Tuning a nanobody against a peptidase M15A C-terminal domain-containing protein

The surface this nanobody covers is built mainly from two helices of the target, a peptidase M15A C-terminal domain-containing protein. One is rich in charged side chains, mostly acidic, and the other presents leucine, tyrosine and histidine. Every structure and binding outcome here comes from computer prediction, and none has been measured experimentally.

Target sequence: MQMDIEFMERLEDLRGAYDKPMPVTSGYRCSNHNASVSKTGPSGPHTTGKAVDIQVSGEDAHKLMTLALYHGFTGVGVRQRGPHQARFLHLDTLEADAKRPRPTLWSY

Starting nanobody: EVQLVESGGGLVQTGDSLRLSCAASGSISRYYSMAWFRQAPGKQRELVARVLSNGRTRYADFAKVRFTISRDTAKQTVYLQMSSLRPEDTAVYYCAVLVGINKYWGQGTQVTVSS

Modelled complex:
Amino acid sequence: MQMDIEFMERLEDLRGAYDKPMPVTSGYRCSNHNASVSKTGPSGPHTTGKAVDIQVSGEDAHKLMTLALYHGFTGVGVRQRGPHQARFLHLDTLEADAKRPRPTLWSY
Amino acid sequence: EVQLVESGGGLVQTGDSLRLSCAASGSISRYYSMAWFRQAPGKQRELVARVLSNGRTRYADFAKVRFTISRDTAKQTVYLQMSSLRPEDTAVYYCAVLVGINKYWGQGTQVTVSS
Repeated sequence: MQMDIEFMERLEDLRGAYDKPMPVTSGYRCSNHNASVSKTGPSGPHTTGKAVDIQVSGEDAHKLMTLALYHGFTGVGVRQRGPHQARFLHLDTLEADAKRPRPTLWSY
Repeated sequence: EVQLVESGGGLVQTGDSLRLSCAASGSISRYYSMAWFRQAPGKQRELVARVLSNGRTRYADFAKVRFTISRDTAKQTVYLQMSSLRPEDTAVYYCAVLVGINKYWGQGTQVTVSS
């Protein structure tokens, strides 16, 4: 119930196309938790059930991002610096609104 | 445009087996998945089984033991082998193809299992 059903279907298709381990390091976050760990506050993407963070780096991150765009992930956040264990891609399927452009790419 | 041709439905008796087929025609990228859904009278459409683009499969709980999904990638065809059929398996079975952001549905094939 916390994760959107259509989002999960799209994520499964992405997983099939990527065909490598895809460690999810963050999924659904409630408003209080998201505010404590993210600059997006109590209403950020992970509060919608339509966002995940995936631990991935380098060439694999390039491949995963390419396939994510093909599969309609509209929000892509890139963290590809620092220790390899801390590198990730944020992927979401949110639509644009007044304060949140989509499709969009950003870096951390 | 993707077109789906379903076959293999029909009237069978409890305990029988049945194999459904669904062929997708048209130009499809290599990153697609195929699935079977079913809808019994008065109920919502539900996933039966799914085969991902890498060949991995997923099953609804009711289907895990008695049903097998498989795919012939060269023919863009998905199969559903159904065994030990029961009256509660009576439904219209729908094929679906998922390609990127697009989802295509077949017209459905009736499966009726008599006691």

Numbering runs sequentially along each chain, without an antibody scheme. At the start, the binder's Ser33, Arg50, Arg58 and Lys103 make polar contacts with target Glu9, Glu12 and Asp13, while CDR2 covers target Gly16, Ala17 and Asp19. Binder Ser29, Tyr31 and Ile101 reach the other helix at Tyr70, Leu67 and His71. Each candidate is made from the best design so far and compared with it, and swaps always refer to binder residues.

1. The first candidate is Tyr32Phe + Ser33Thr + Ser53Ala + Ile101Phe. In CDR1, Tyr32 has no stable contact and Ser33 hydrogen-bonds to target Asp13. Ser53 in CDR2 bonds to the backbone of target Gly16 and Ala17, and Ile101 in CDR3 rests on target His71. Predicted affinity is higher, and all four swaps carry forward. Phe32 now lies against target Tyr70 and His71, Thr33 keeps the Asp13 bond, Ala53 touches Ala17, and Phe101 meets Glu6, Arg10 and Thr93. The backbones of binder Tyr31 and Gly100 gain hydrogen bonds to target His71 and Arg10 respectively, while binder Ser29 releases Tyr70 and binder Arg50 comes near the like-charged Arg10. Better aromatic packing is a plausible reason, but no single swap can take the credit here.

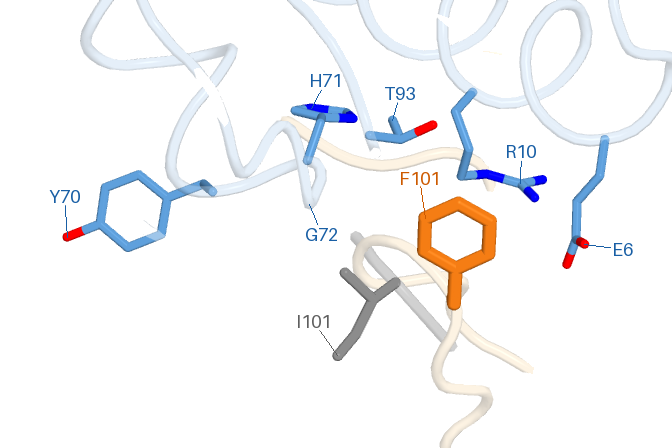
Ile101Phe with target Glu6, Arg10, Tyr70, His71, Gly72 and Thr93; in the close-ups the old side chain is gray, the new one orange and the target blue. Dashes in these pictures mark polar contacts in a single prediction; the text goes by what most predictions agree on, which may be fewer bonds.

2. Thr33Ile replaces the CDR1 hydroxyl that bonds to target Asp13. This candidate is predicted to bind far worse, and the model cannot place it reliably on the target. Isoleucine is branched like threonine, but larger and unable to donate a side-chain hydrogen bond. It probably leaves the carboxylate facing hydrocarbon, whereas serine and threonine both give it a partner.

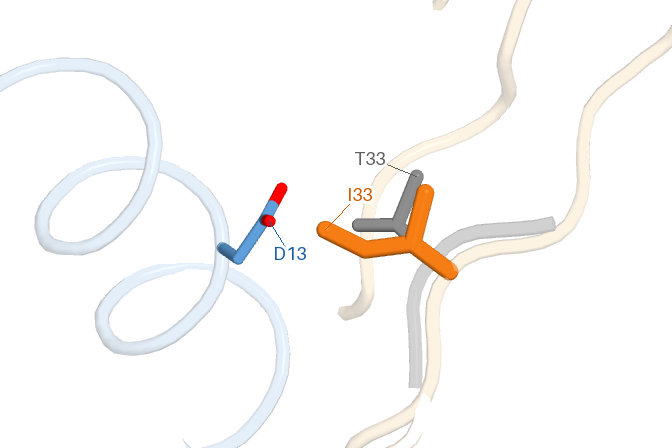
Thr33Ile beside target Asp13, laid onto the earlier design's pose.

3. Tyr31Ile changes a CDR1 residue whose backbone bonds to target His71. The result is a much poorer predicted binder with no dependable docking position. A backbone bond could in principle survive the swap, so that contact alone does not explain the loss. The ring, which lay against target Ala17 and Leu67 in the starting design, may help hold the loop in place.

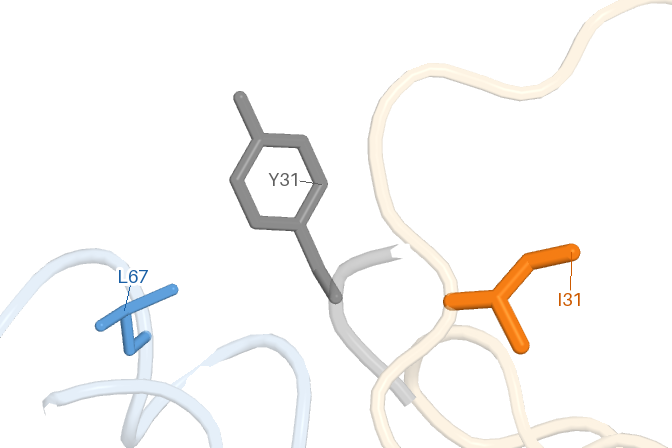
Tyr31Ile near target Leu67, superimposed on the earlier design's pose.

4. Tyr31Glu puts a negative charge at the same position, whose contact is still the backbone bond to target His71. Predicted affinity is far lower, and the binder's placement becomes uncertain. A carboxylate is an awkward neighbor for target Leu67, but uncharged isoleucine fares badly too, so the missing ring is the likelier shared cause.

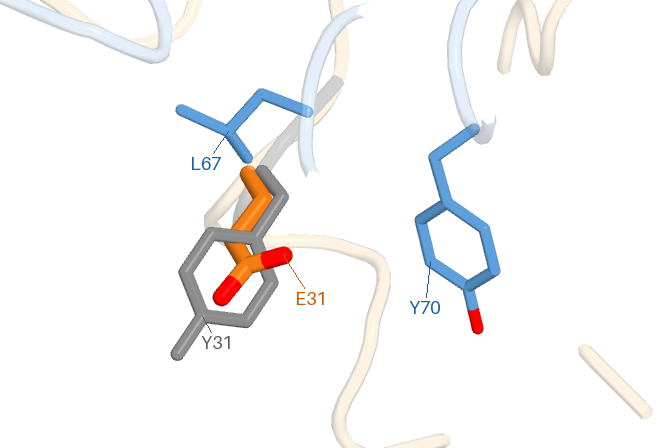
Tyr31Glu with target Leu67 and Tyr70.

5. Next is Tyr31Leu + Arg50Tyr + Leu52Glu + Ala53Asp. Tyr31 supplies the backbone bond to target His71. In CDR2, Arg50 forms salt bridges with target Glu9 and Glu12 close to Arg10, Leu52 covers Glu12 and Gly16, and Ala53 touches Ala17. By the model, this candidate is much less likely to bind, and no trustworthy complex emerges. Removing a cation and adding two acids opposite an acidic helix should be unfavorable, although losing Tyr31 might be enough by itself.

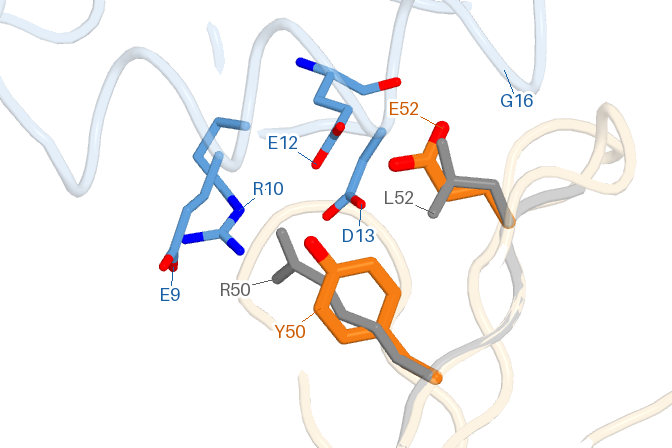
Arg50Tyr and Leu52Glu on the earlier design's pose, with target Glu9, Arg10, Glu12, Asp13 and Gly16.

6. Phe32Tyr restores the original hydroxyl to the ring that lies against target Tyr70 and His71. The candidate is predicted to bind worse, and the model is unsure where it sits. This isolates one swap from the first candidate and supports phenylalanine here. The hydroxyl may lack room or a bonding partner when the ring presses against the target.

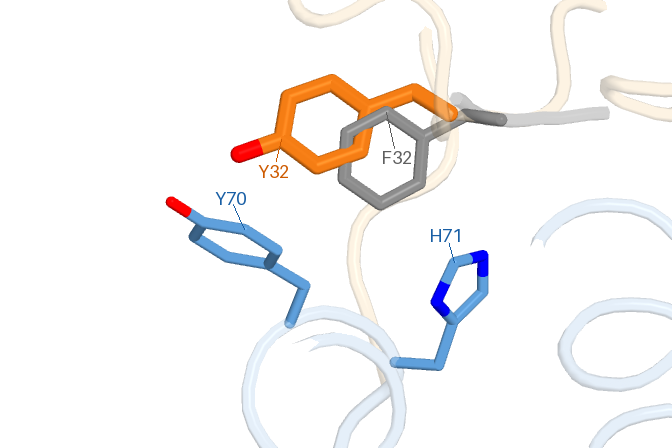
Phe32Tyr next to target Tyr70 and His71.

7. Leu98Arg changes a CDR3 residue that touched target Glu9 at the start but now has no consistent contact. This is a better predicted binder, so it becomes the best design so far. Arg98 forms a salt bridge with target Glu9, which apparently outweighs sitting near target Arg10. The neighbors adjust too: binder Thr33 settles against Asp13, the backbone of binder Gly100 bonds to that of Tyr70, and binder Phe101 moves from Glu6 and Arg10 to Gly72. Binder Arg50 is no longer close to Arg10. A long, positive side chain seems well matched to this acidic patch.

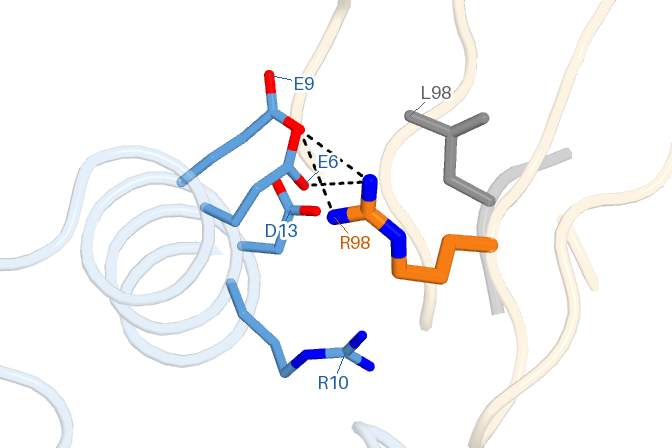
Leu98Arg among target Glu6, Glu9, Arg10 and Asp13.

8. Tyr31Ile is tried again, now with Arg98 present and the Tyr31 backbone still bonded to target His71. Predicted affinity is again far lower, with no reliable arrangement of the two proteins. The added salt bridge does not appear to make up for whatever the tyrosine provides.

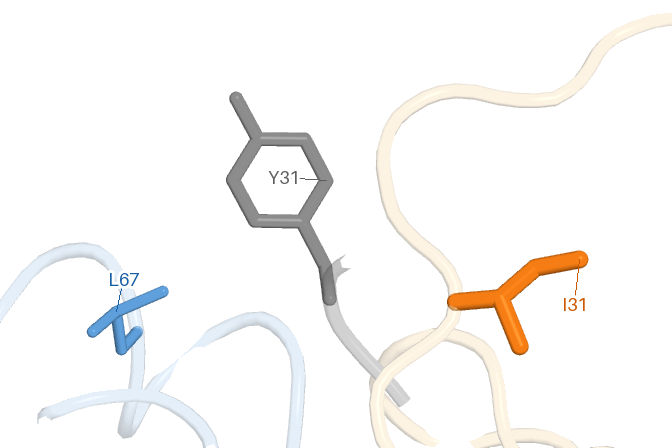
Tyr31Ile and target Leu67, shown on the earlier design's pose.

9. Ala53Tyr + Arg98Val + Gly100Asp + Phe101Thr alters CDR2 and CDR3 together. Ala53 touches target Ala17, Arg98 pairs with Glu9, the Gly100 backbone bonds to Arg10 and Tyr70, and Phe101 rests on Gly72 and Thr74. The candidate is predicted to bind much worse and finds no convincing position. It gives up a salt bridge and an aromatic contact while adding an acid and putting bulk where alanine was. Any of these could contribute.

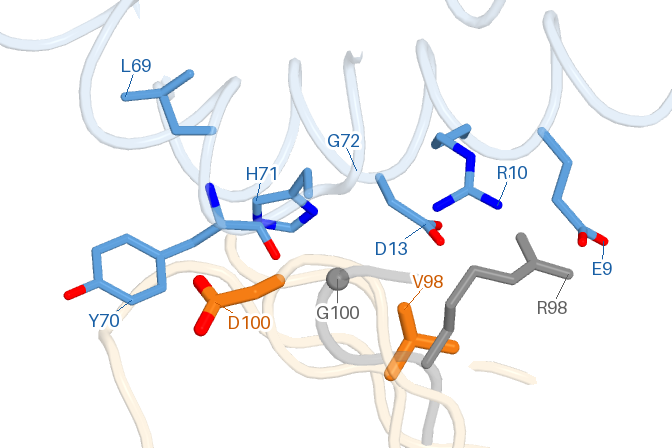
Gly100Asp and Arg98Val laid onto the earlier design's pose, with target Glu9, Arg10, Asp13 and Leu69 through Gly72.

10. Thr33Lys offers a positive charge where threonine both touches and hydrogen-bonds to target Asp13. The model rates it far less likely to bind and cannot settle on a complex. Opposite charge is apparently not enough. Taken with the isoleucine result, this suggests a tight site that suits a short hydroxyl side chain and has little room for lysine.

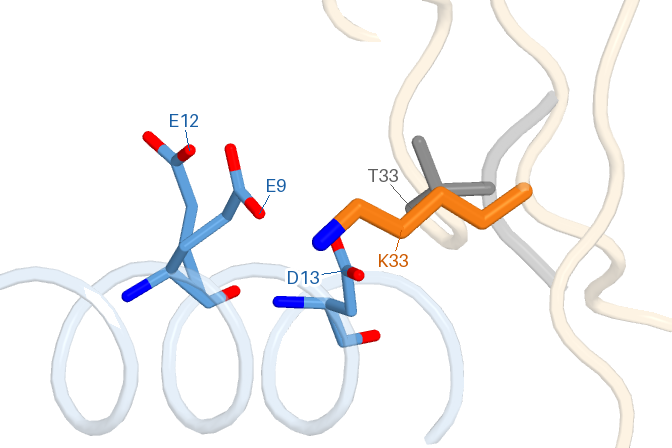
Thr33Lys on the earlier design's pose, facing target Glu9, Glu12 and Asp13.

11. Arg98Val, this time alone, replaces the arginine that pairs with target Glu9 near Arg10. It is a far poorer predicted binder. Val98 only grazes target Asp13, and the backbone bond from binder Gly100 to target Arg10 disappears. The lost salt bridge is probably part of the reason. Since uncharged leucine was workable here earlier, valine's short, branched shape may also disturb the loop.

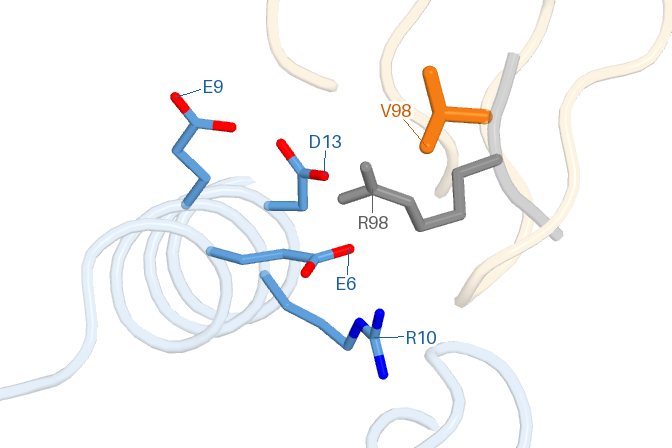
Arg98Val with target Glu6, Glu9, Arg10 and Asp13.

12. Phe32Tyr + Leu52Ser + Ala53Ser + Phe101Ile restores three starting residues and shrinks a fourth. Beforehand, Phe32 contacts target Tyr70 and His71, Leu52 covers Glu12 and Gly16, Ala53 touches Ala17, and Phe101 meets Gly72 and Thr74. Predicted affinity is lower. Tyr32 makes no lasting contact, Ser52 and Ile101 only brush the target, and Ser53 regains its bonds to the Gly16 and Ala17 backbone. Binder Ser29 and Tyr31 return to their starting contacts, while Tyr31 loses its bond to target His71 and binder Asn54 its backbone bond to target Gly16. The recovered contacts seem not to repay the lost packing.

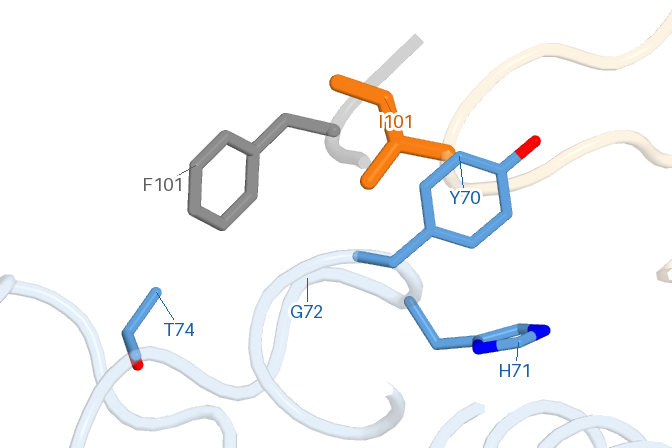
Phe101Ile beside target Tyr70, His71, Gly72 and Thr74.

13. Thr33His + Leu52Tyr + Arg98His + Gly100Met touches all three CDRs. Thr33 bonds to target Asp13, Leu52 lies on Glu12 and Gly16, Arg98 pairs with Glu9, and the Gly100 backbone bonds to Arg10 and Tyr70. This candidate is predicted to bind far worse, and its docking is too uncertain to interpret. Histidine is bulky for position 33 and, being mostly neutral, a weak substitute for Arg98. Those two swaps could hide any effect of the others.

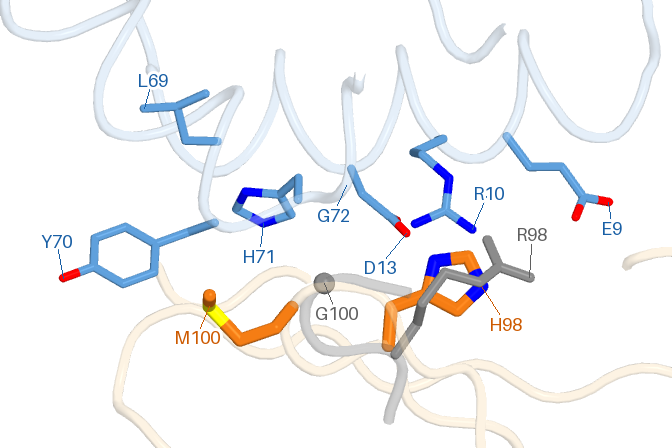
Gly100Met and Arg98His with target Glu9, Arg10, Asp13 and Leu69 through Gly72.

14. Gly100Arg adds a side chain to a CDR3 position that so far uses only its backbone, bonding to target Arg10 and Tyr70. By the model it is more likely to bind, and the swap is kept. Both backbone bonds survive, and Arg100 also lies against Tyr70. No salt bridge appears for it, so the benefit plausibly comes from a long, flexible side chain covering the tyrosine without displacing the loop.

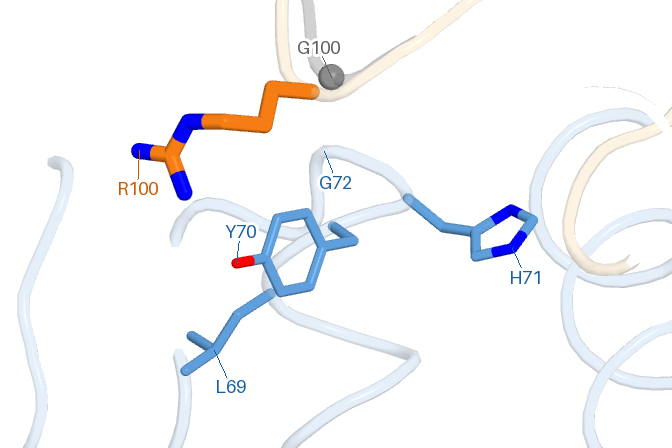
Gly100Arg with target Leu69, Tyr70, His71 and Gly72.

15. Ser29Phe enlarges a CDR1 residue that currently has no regular contact with the target. Predicted affinity is about the same, and Ser29 stays. The new ring finds no steady partner either, although binder Tyr31 picks up contact with target Leu67. Hydrophobic bulk seems to offer little where it does not reach the target.

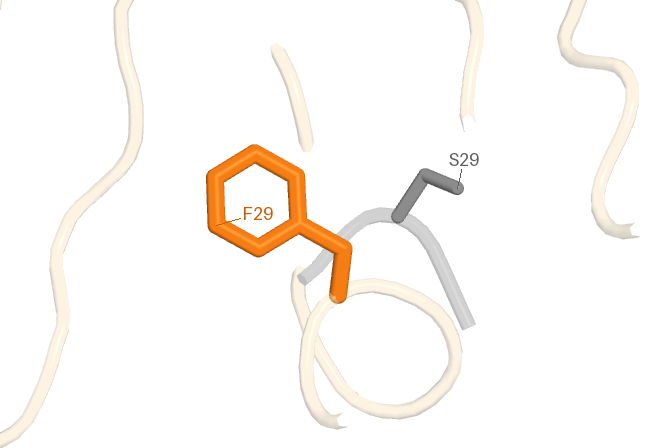
Ser29Phe, with no target residue close enough to be drawn.

16. Lys103Arg exchanges one cation for another in CDR3. Lys103 paired with target Glu9 at the start but no longer holds a contact. The candidate is predicted to bind about equally well, so the lysine remains. Arg103 also stays clear of the target, which probably explains the lack of effect.

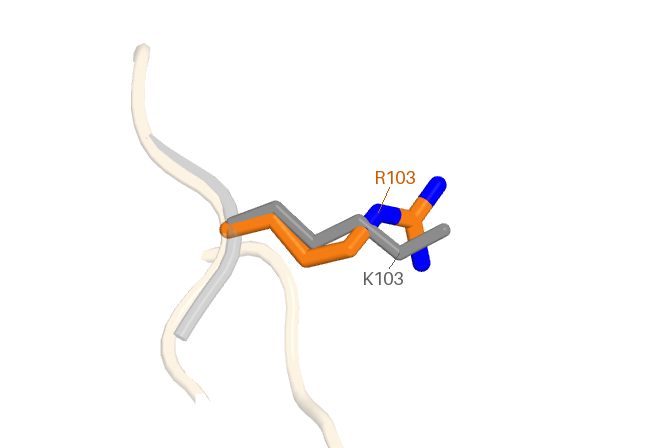
Lys103Arg, with no target residue near enough to show.

17. This candidate is Phe32Tyr + Thr33Met + Arg50His + Arg98Gln. Phe32 rests on target Tyr70 and His71, and Thr33 bonds to Asp13. At this stage Arg50 forms salt bridges with target Glu12 and Asp13, and Arg98 with Glu9 and Asp13. Predicted affinity is much lower, with no credible placement on the target. The swaps strip Asp13 of its hydroxyl and charged partners and repeat the unfavorable tyrosine at 32, though their separate costs are unknown.

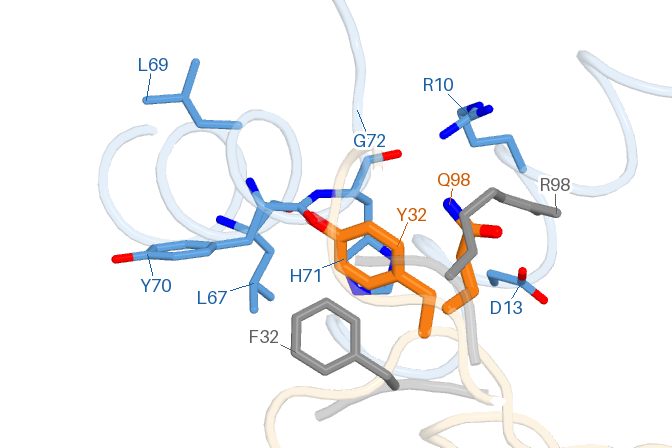
Phe32Tyr and Arg98Gln on the earlier design's pose, with target Arg10, Asp13, Leu67 and Leu69 through Gly72.

18. Arg100Ile puts a branched hydrophobe where arginine lies against target Tyr70 and bonds through its backbone to Tyr70 and Arg10. It is a poorer predicted binder, and Arg100 stays. Ile100 keeps both kinds of contact with Tyr70 but loses the bond to Arg10. Glycine and arginine each allow that bond, so branching next to the backbone may shift the loop.

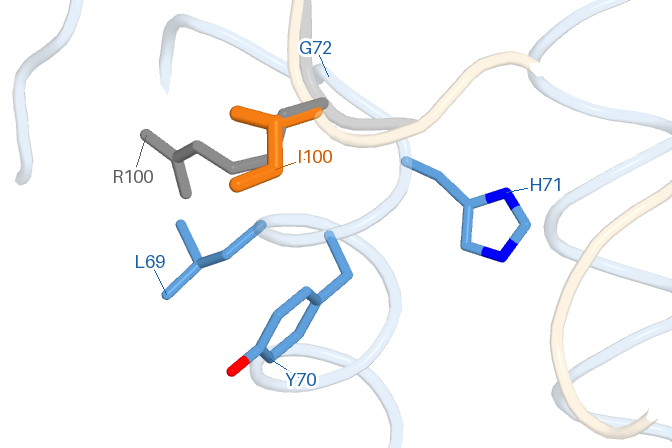
Arg100Ile next to target Leu69, Tyr70, His71 and Gly72.

The best design overall is candidate 14, carrying Tyr32Phe + Ser33Thr + Ser53Ala + Leu98Arg + Gly100Arg + Ile101Phe. It is predicted to bind far better than the starting nanobody, although the model is only moderately confident of its interface.

Final sequence: EVQLVESGGGLVQTGDSLRLSCAASGSISRYFTMAWFRQAPGKQRELVARVLANGRTRYADFAKVRFTISRDTAKQTVYLQMSSLRPEDTAVYYCAVRVRFNKYWGQGTQVTVSS

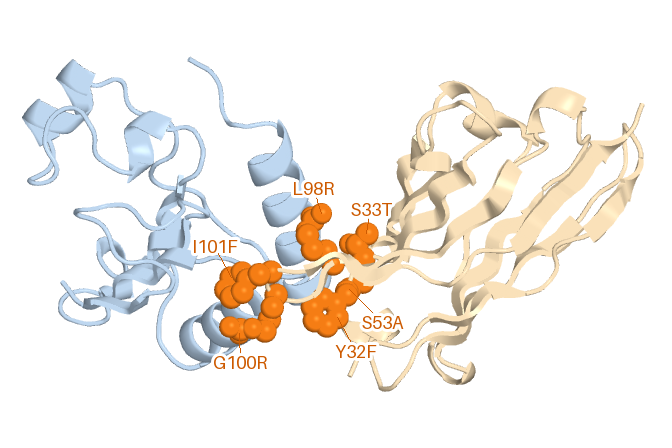
The whole final complex, with the target pale blue, the binder pale orange and the side chains that differ from the start as orange spheres.

The predictions favor a binder that meets the acidic helix with long, positive side chains. Binder Arg50, Arg58 and Arg98 together engage target Glu9, Glu12 and Asp13, with Arg98 the only one tested alone. Position 33 does best with a small hydroxyl for Asp13. Further along, binder Leu52, Ala53 and Asn54 cover target Glu12, Gly16, Ala17 and Asp19, though their individual contributions are not isolated.

Around target Tyr70 and His71, the predictions favor rings and an undisturbed backbone: tyrosine at binder position 31, phenylalanine at 32, and arginine at 100, lying on Tyr70 with its backbone bonds intact. Binder Phe101, changed only alongside other swaps, extends the contact to target Gly72, Thr74 and Pro103. The changes to avoid are removing the ring at 31, adding a hydroxyl at 32, enlarging 33, and putting valine at 98 or isoleucine at 100. Extra acids facing the acidic helix also look unpromising, while the swaps tried at 29 and 103 leave predicted binding essentially unchanged.